Mutating an antibody Fv against bacterial thioredoxin

The target is a bacterial thioredoxin (its residues carry no prefix): MPASDTPLDVNATDFDDIIQQASVPVLVDFWASWCGPCQAAAPEVAKLAKSNAGKALVLKVNTEQQQALAARYGVRSIPFFAVFKNGQIHWQQAGLMSAAQLNQALHS

The starting antibody Fv (H: marks the heavy chain and L: the light, each numbered sequentially): VH: EVTLKESGPALVKPTQTLTLTCTFSGFSLSDPEVAVGWIRQPPGKALEWLANIYWIDEKLYNPSLKNRLTISKDTSKNQVVLTMTNMDPVDTATYYCARLYDLILDVWGQGTMVTVSS VL: DIQMTQSPSSLSASVGDRVTITCLASEDIIGMLAWYQQKPGKAPKLLIYAADDLESGVPSRFSGSGSGTDYTLTISSLQPEDFATYYCQQYYSSSRTFGGGTKVEIK

Predicted complex (target, then binder):
Amino acid sequence: MPASDTPLDVNATDFDDIIQQASVPVLVDFWASWCGPCQAAAPEVAKLAKSNAGKALVLKVNTEQQQALAARYGVRSIPFFAVFKNGQIHWQQAGLMSAAQLNQALHS
Amino acid sequence: EVTLKESGPALVKPTQTLTLTCTFSGFSLSDPEVAVGWIRQPPGKALEWLANIYWIDEKLYNPSLKNRLTISKDTSKNQVVLTMTNMDPVDTATYYCARLYDLILDVWGQGTMVTVSS
Amino acid sequence: DIQMTQSPSSLSASVGDRVTITCLASEDIIGMLAWYQQKPGKAPKLLIYAADDLESGVPSRFSGSGSGTDYTLTISSLQPEDFATYYCQQYYSSSRTFGGGTKVEIK
Repeated sequence: MPASDTPLDVNATDFDDIIQQASVPVLVDFWASWCGPCQAAAPEVAKLAKSNAGKALVLKVNTEQQQALAARYGVRSIPFFAVFKNGQIHWQQAGLMSAAQLNQALHS
Repeated sequence: EVTLKESGPALVKPTQTLTLTCTFSGFSLSDPEVAVGWIRQPPGKALEWLANIYWIDEKLYNPSLKNRLTISKDTSKNQVVLTMTNMDPVDTATYYCARLYDLILDVWGQGTMVTVSS
Repeated sequence: DIQMTQSPSSLSASVGDRVTITCLASEDIIGMLAWYQQKPGKAPKLLIYAADDLESGVPSRFSGSGSGTDYTLTISSLQPEDFATYYCQQYYSSSRTFGGGTKVEIK
């Protein structure tokens, strides 16, 4: 899997491929551009990606563009965060989170 | 205790600009995840959302009214101001301000009735 | 804009009745829906958010359900203080539209 030090914006096809193939934990940020708390979360998500380059992947899913994907994971509030390990959801939480909180979830 | 109170003119003439002030206590627009929104309700009719302003100064407007609305905040005074241009008798309504927490309107002001008439 | 259609527009019920109000969204809103209660001359009060989460201090006789485009507010045993108008609101899109309201009256 390619290492990245920035969050990756993904569609449903790329999301599925990454989740199934990743050998590292994957944090997913479900967001929308109109969402004020999502805007506040963006720099924290960027910090998380940078500090975990090569150790984890960080994905961003725009809920207005990926409605079916958001529905599949029961996203009913944004920002919504999920951690995947070995292709399966390991942890999830709605609401604004700091990079430190997300890092703890990523490595739990 | 979180409270919000609307203030402004009770009567506005057609074509004039309405300015409403929301003064609140029990929270600050420096608090994360907080916003203040404006909603109106014509007599006997349904609620209509107008605008929101978030603590990070992100603003959203009802698309059908976007060209007529301006929202701003003064965090030090715990105030949010809504301006609506080119008022018309159909804009007669009770205007509410409300707090948004986590995207949801959880505490509302008592509302202020604004009549648009010559 | 996402249109929110509430039904019925009004209903009459007796104390103790089970009341069901529906809200239909013009597109999938993924459960980003709130319910409000409004009594005459008063501001709306939040009851339910995220389709089925009860706001703190709201009696447990109120419940929400639904997904996709179809949502329901249920009052399991109507009390005298529940006679009011109820509104749904989607907050999935920036338009943040309300339903037309359902007036619950005493029979």

All structures and binding outcomes here are computed predictions, not measurements.

Round 1. Q: Does H:Y54S enhance binding to thioredoxin? A: No, it is predicted to reduce binding sharply. In the starting design, our first parent sequence, H:Y54 in CDR-H2 rests against target G36 and P37. With serine there, the complex cannot be modelled reliably. Glycine and proline offer a compact surface that suits an aromatic ring, and serine is probably too small to cover it.

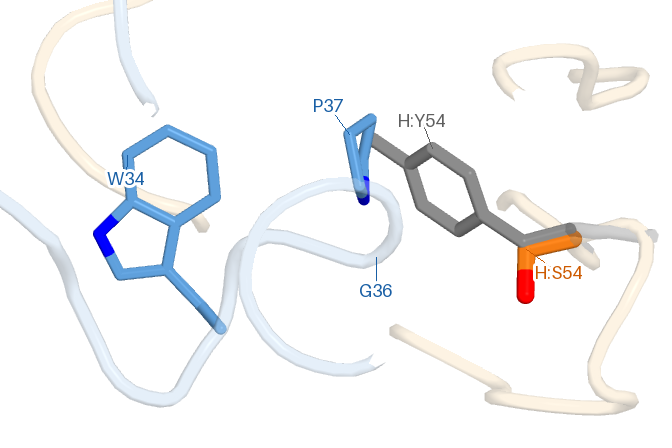
H:Y54S is overlaid on the parent's pose near target W34, G36 and P37, with the old side chain gray, the new one orange and target residues blue. Here and below, any dashes link polar atoms that lie close in one sampled model; the discussion ignores those that don't recur across predictions.

Round 2. Q: How does the H:E58K variant bind compared with the parent sequence? A: It is predicted to bind more tightly, and the mutation is carried forward. The CDR-H2 glutamate only grazes target S33, while lysine brushes S33, W34 and Q39. Elsewhere, H:P32 gains contact with target L96. A long, positively charged side chain may suit this edge of the site better than an acid, though such light contacts do not establish why.

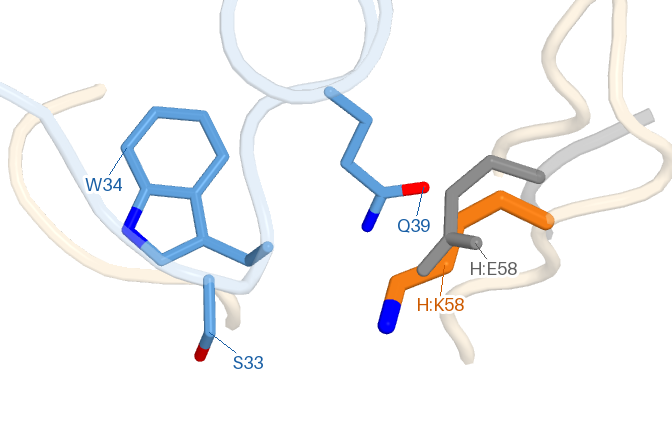
H:E58K is shown beside target S33, W34 and Q39.

Round 3. Q: How does L:Y91F affect the thermodynamic favourability of binding? A: Predicted favourability drops steeply, so the tyrosine stays. L:Y91 in CDR-L3 makes only glancing contact with target W34 and R76, yet removing its hydroxyl leaves no dependable bound structure. The contacts do not explain so large an effect. The hydroxyl might help hold the antibody's own loops in shape.

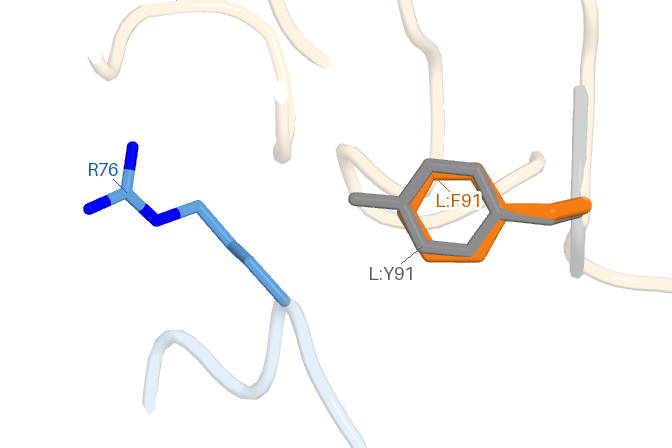
L:Y91F is overlaid on the parent's pose near target R76.

Round 4. Q: Is binding preserved in the H:K58H variant? A: No, predicted binding is greatly reduced, and lysine is kept. Lysine lightly touches target S33, W34 and Q39, whereas the histidine variant has no clear placement on the target. Histidine is shorter, stiffer and mostly uncharged at neutral pH, so it may lack the reach or charge that suits this spot.

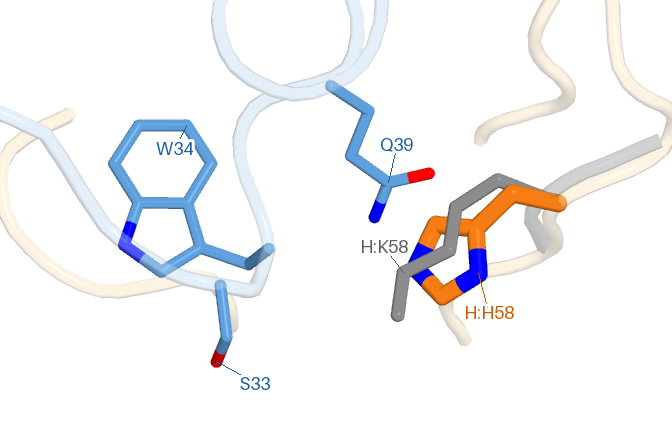
H:K58H is placed on the parent's pose beside target S33, W34 and Q39.

Round 5. Q: Would H:D102R+L:R96K leave the antibody binding any differently from the parent sequence? A: Yes, it is predicted to bind more strongly, and both mutations are kept. In CDR-H3, neither aspartate nor arginine at H:102 holds a consistent target contact. In CDR-L3, both arginine and lysine at L:96 skim target W34. The gains appear elsewhere: L:M32 now packs against W34, and the backbone of L:Y92 recovers a hydrogen bond to W34 seen in the starting design. The loops may settle better around that tryptophan, but neither mutation can be credited alone.

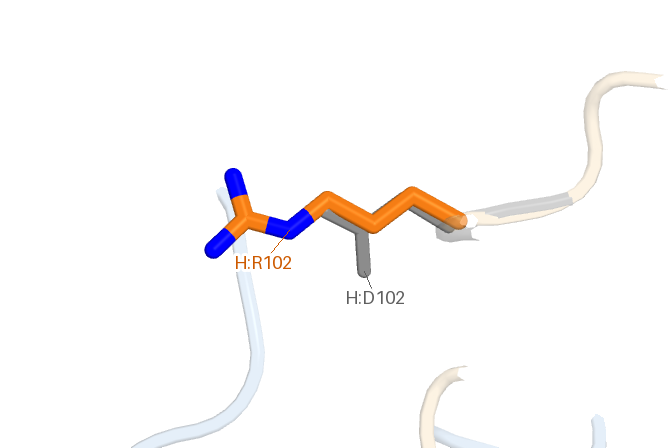
H:D102R is shown with no target residue close enough to draw.

Round 6. Q: Could you tell me whether the H:W55Y variant binds more tightly or more loosely than the parent sequence? A: Neither; it is predicted to bind about as well, and the parent sequence stands. The CDR-H2 tryptophan leans on target A40, while tyrosine finds no lasting contact. Neighbouring H:I56 picks up target G36, which may offset the loss.

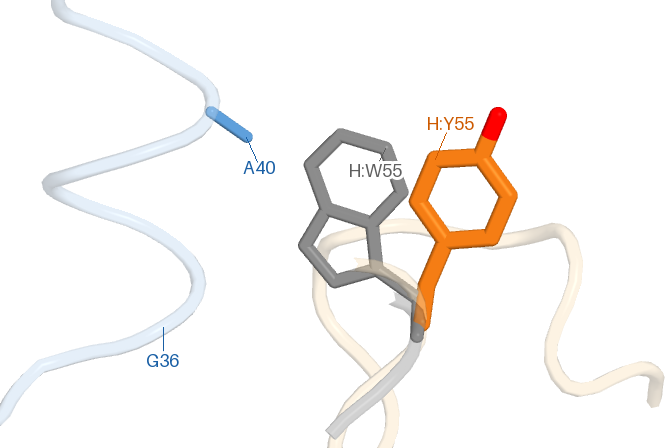
H:W55Y is shown with target G36 and A40.

Round 7. Q: Does H:W55Y+H:L103A enhance binding? A: No, the pair is predicted to weaken binding severely and is dropped. In the parent sequence, H:W55 touches target A40, and H:L103 in CDR-H3 nestles against target W34, C35, P37 and I78. The variant yields no trustworthy complex. Since H:W55Y alone changes little, suspicion falls on H:L103A, although a joint effect remains possible. Alanine's single methyl group would leave much of this hydrophobic patch uncovered.

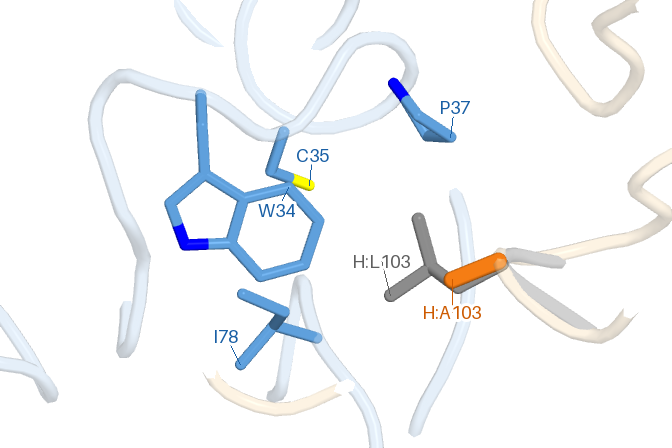
H:L103A is overlaid on the parent's pose among target W34, C35, P37 and I78.

Round 8. Q: How does the L:Y92F variant bind relative to the parent sequence? A: It is predicted to bind more tightly and becomes the new parent sequence. The CDR-L3 tyrosine hydrogen-bonds to target Q67 and the backbone of T63. Phenylalanine gives up those bonds but keeps the packing against T63, E64 and Q67, along with its own backbone hydrogen bond to W34. L:I30 also regains contact with target V75. One reading is that the hydroxyl's bonds do not repay the cost of taking it out of water.

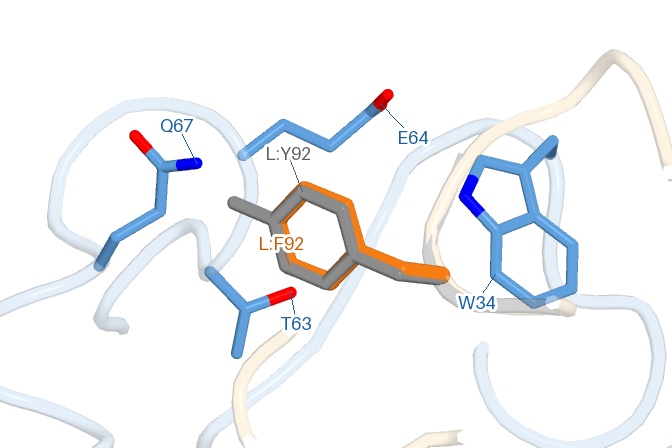
L:Y92F is shown with target W34, T63, E64 and Q67.

Round 9. Q: What does L:G31D+L:A50R do to the favourability of binding? A: Computed favourability goes far down, and neither mutation is kept. L:G31 in CDR-L1 lies at the fringe of target R76, and the backbone of L:A50 in CDR-L2 hydrogen-bonds to the same arginine. No convincing binding arrangement emerges for the variant. Two larger side chains may crowd R76, and the new arginine could repel it, but their effects cannot be separated here.

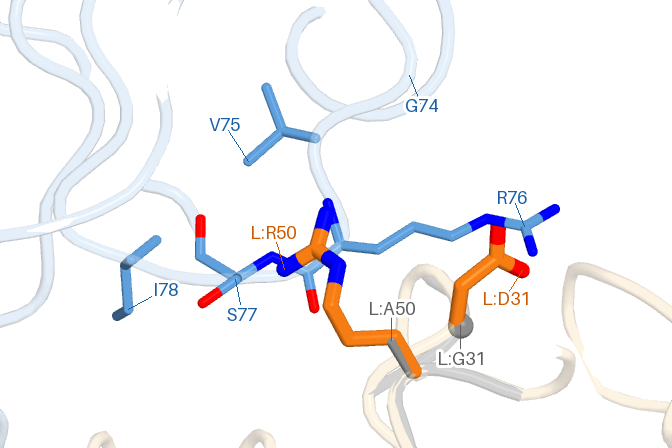
L:G31D+L:A50R is laid onto the parent's pose beside target G74, V75, R76, S77 and I78.

Round 10. Q: Is binding preserved with L:F92T? A: No, it is predicted to be much weaker, so phenylalanine stays. Threonine merely grazes target W34, losing the backbone hydrogen bond and the ring's packing against T63, E64 and Q67. The hydrogen bond from L:E27 to Q67 also goes, as do the contacts of L:I30 with V75 and L:K96 with W34. New heavy-chain contacts with target Q39 and C35 do not compensate. The ring appears to help seat the surrounding light-chain loops.

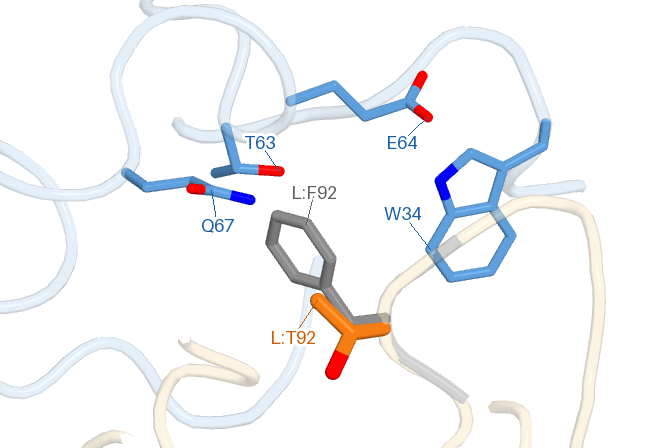
L:F92T is shown beside target W34, T63, E64 and Q67.

Round 11. Q: Would H:P32H make the antibody bind any differently? A: No, predicted binding is essentially the same, and proline is retained. This CDR-H1 proline contacts target A40 and L96, while histidine keeps only L96. In exchange, H:E33 hydrogen-bonds to the backbone of L96, and H:W55 reaches target G36 and P37. The gains and the loss seem to cancel.

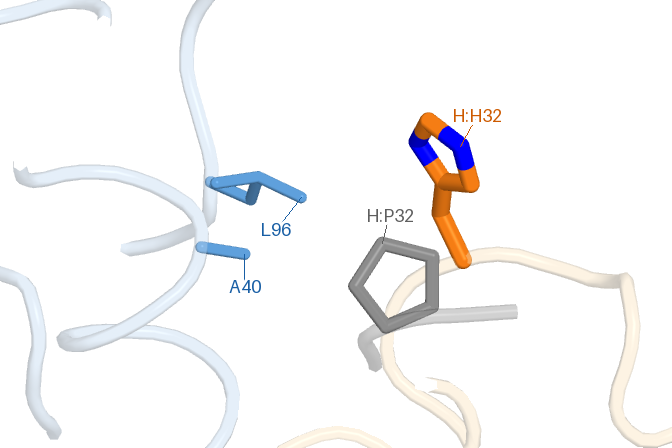
H:P32H is shown near target A40 and L96.

Round 12. Q: Would you say the L:G31I variant binds more tightly or more loosely than the parent sequence? A: Far more loosely in the prediction, unfortunately, so glycine stays. Isoleucine packs against target R76, which glycine hardly reaches. However, L:M32 loses R76, L:I30 loses target V75, and H:Y54 loses target P37. A branched side chain may distort CDR-L1 or nudge the antibody out of position, making a local contact at the expense of others.

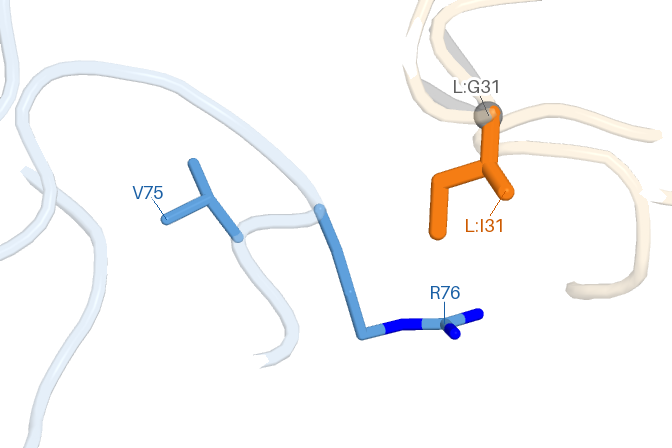
L:G31I is shown next to target V75 and R76.

Round 13. Q: How is the thermodynamic favourability of binding affected by L:A51N+L:F92N? A: It is predicted to fall a long way, and the pair is discarded. At L:51 in CDR-L2, both alanine and asparagine just brush target R76. At L:92, asparagine loses the ring's packing and the backbone hydrogen bond, leaving faint contact with target W34 and Q67. L:E27, L:I30 and L:M32 also lose contacts, although H:W55 and H:L103 gain some. The resemblance to L:F92T suggests that the missing ring matters, but L:A51N may contribute too.

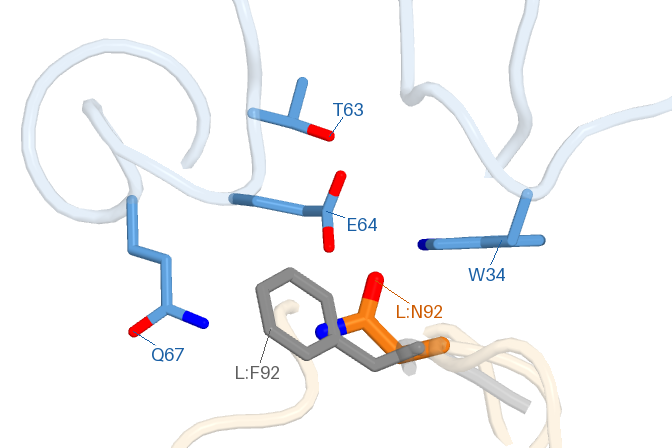
L:F92N is shown among target W34, T63, E64 and Q67.

Round 14. Q: Does the H:L103V variant preserve binding? A: No, modelled binding is greatly reduced, and leucine remains. Valine still touches target W34 and P37 but no longer reaches I78. The links from L:E27 to target Q67 and from L:I30 to V75 disappear, while H:K58 and L:Y91 gain hydrogen bonds to the target backbone at S33 and R76, respectively. Together with round 7, this suggests that the patch needs leucine's length as well as its hydrophobicity.

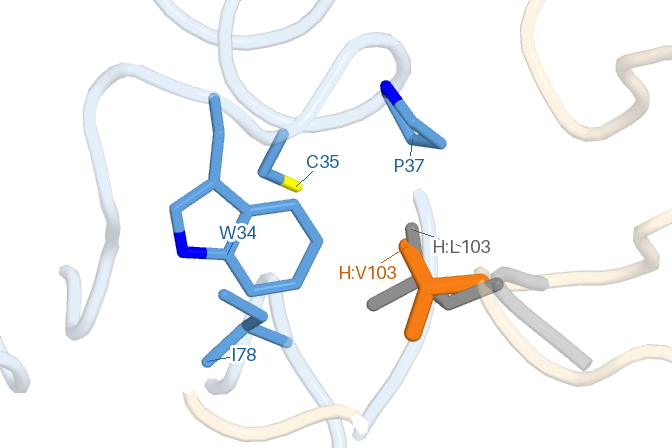
H:L103V is shown with target W34, C35, P37 and I78.

Round 15. Q: Would the H:R102W variant bind any differently from the parent sequence? A: Yes, it is expected to bind more weakly, so arginine is kept. In the current parent sequence, arginine sits loosely beside target A94 and G95. Tryptophan presses against P37, G95 and L96, but H:E33 loses L96 and L:I30 loses target V75. The bulky ring may compete with existing contacts more than it adds to them.

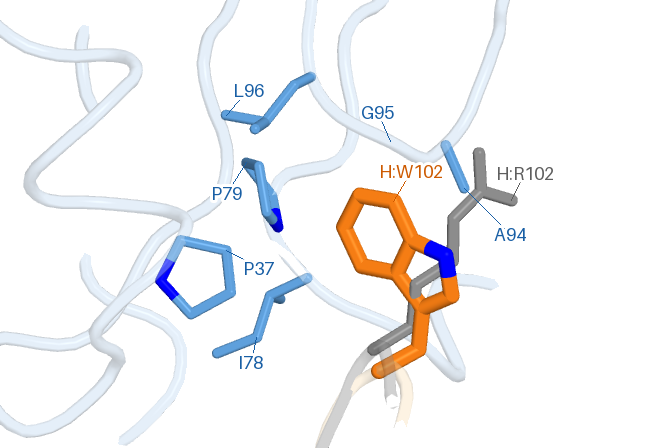
H:R102W is shown near target P37, A94, G95 and L96.

Round 16. Q: Does L:K96L enhance binding to the target? A: No, it reduces predicted binding and is not carried forward. By now the lysine packs against target W34, whereas leucine makes no stable target contact. L:M32 also loses W34, and the hydrogen bonds from L:F92 to W34 and from L:E27 to target Q67 vanish, though H:L103 gains C35. Lysine's long, flexible chain probably reaches the tryptophan in a way that branched leucine cannot.

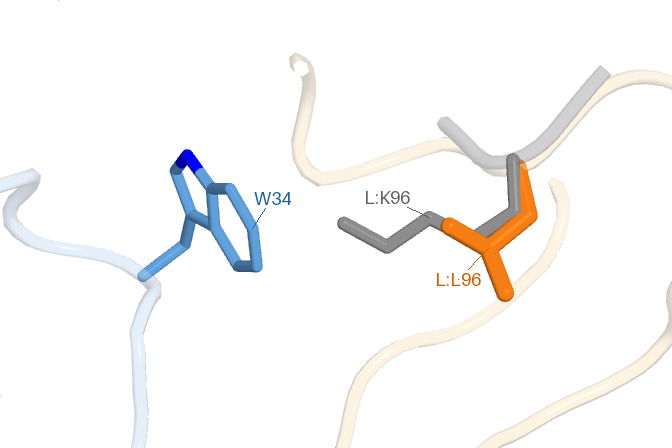
L:K96L is shown beside target W34.

Round 17. Q: How does the H:K58V variant bind compared with the parent sequence? A: It is predicted to bind more weakly, so lysine stays. In the parent sequence, H:K58 lies against target W34, while valine only skims W34 and Q39. L:M32 loses its W34 contact as H:L103 gains target C35. As with glutamate and histidine, the result fits a preference for lysine's reach, its positive charge or both.

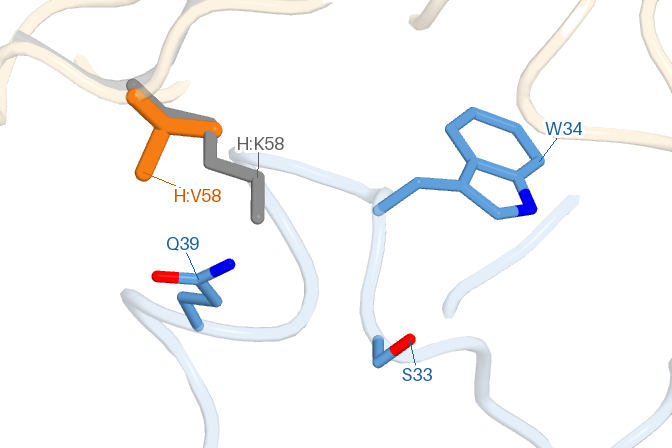
H:K58V is shown with target S33, W34 and Q39.

The best design overall is the one from round 8, carrying H:E58K+H:D102R+L:Y92F+L:R96K. It is predicted to bind far better than the starting antibody, and its interface is modelled with confidence.

Its sequence is: VH: EVTLKESGPALVKPTQTLTLTCTFSGFSLSDPEVAVGWIRQPPGKALEWLANIYWIDKKLYNPSLKNRLTISKDTSKNQVVLTMTNMDPVDTATYYCARLYRLILDVWGQGTMVTVSS VL: DIQMTQSPSSLSASVGDRVTITCLASEDIIGMLAWYQQKPGKAPKLLIYAADDLESGVPSRFSGSGSGTDYTLTISSLQPEDFATYYCQQYFSSSKTFGGGTKVEIK

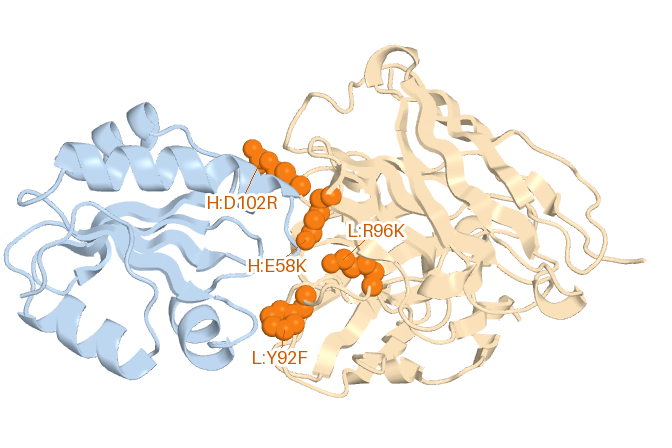
The final complex has the target in pale blue, the antibody in pale orange and the side chains that differ from the start as orange spheres.

So what does this thioredoxin want from a binder? The predictions favor close coverage of its hydrophobic patch at W34, P37 and I78. That means leucine at H:103 to span the patch and a tyrosine ring at H:54 over target G36 and P37. Around W34, they favor lysines at H:58 and L:96, alongside packing from L:M32.

On the light-chain side, they favor an aromatic ring at L:92 against target T63, E64 and Q67, with phenylalanine ahead of tyrosine. Near target R76, they favor keeping glycine at L:31 and tyrosine at L:91. R76 also takes a backbone hydrogen bond from L:A50 and a salt bridge from L:D52, though neither is tested in isolation.

H:32 and H:55 each tolerate the substitution tried. Elsewhere, the predictions argue against shrinking H:54, H:103 or L:92, shortening either lysine, crowding target R76 or placing tryptophan at H:102. They favor side chains that keep the whole interface seated, since a new contact in one place can cost more in another.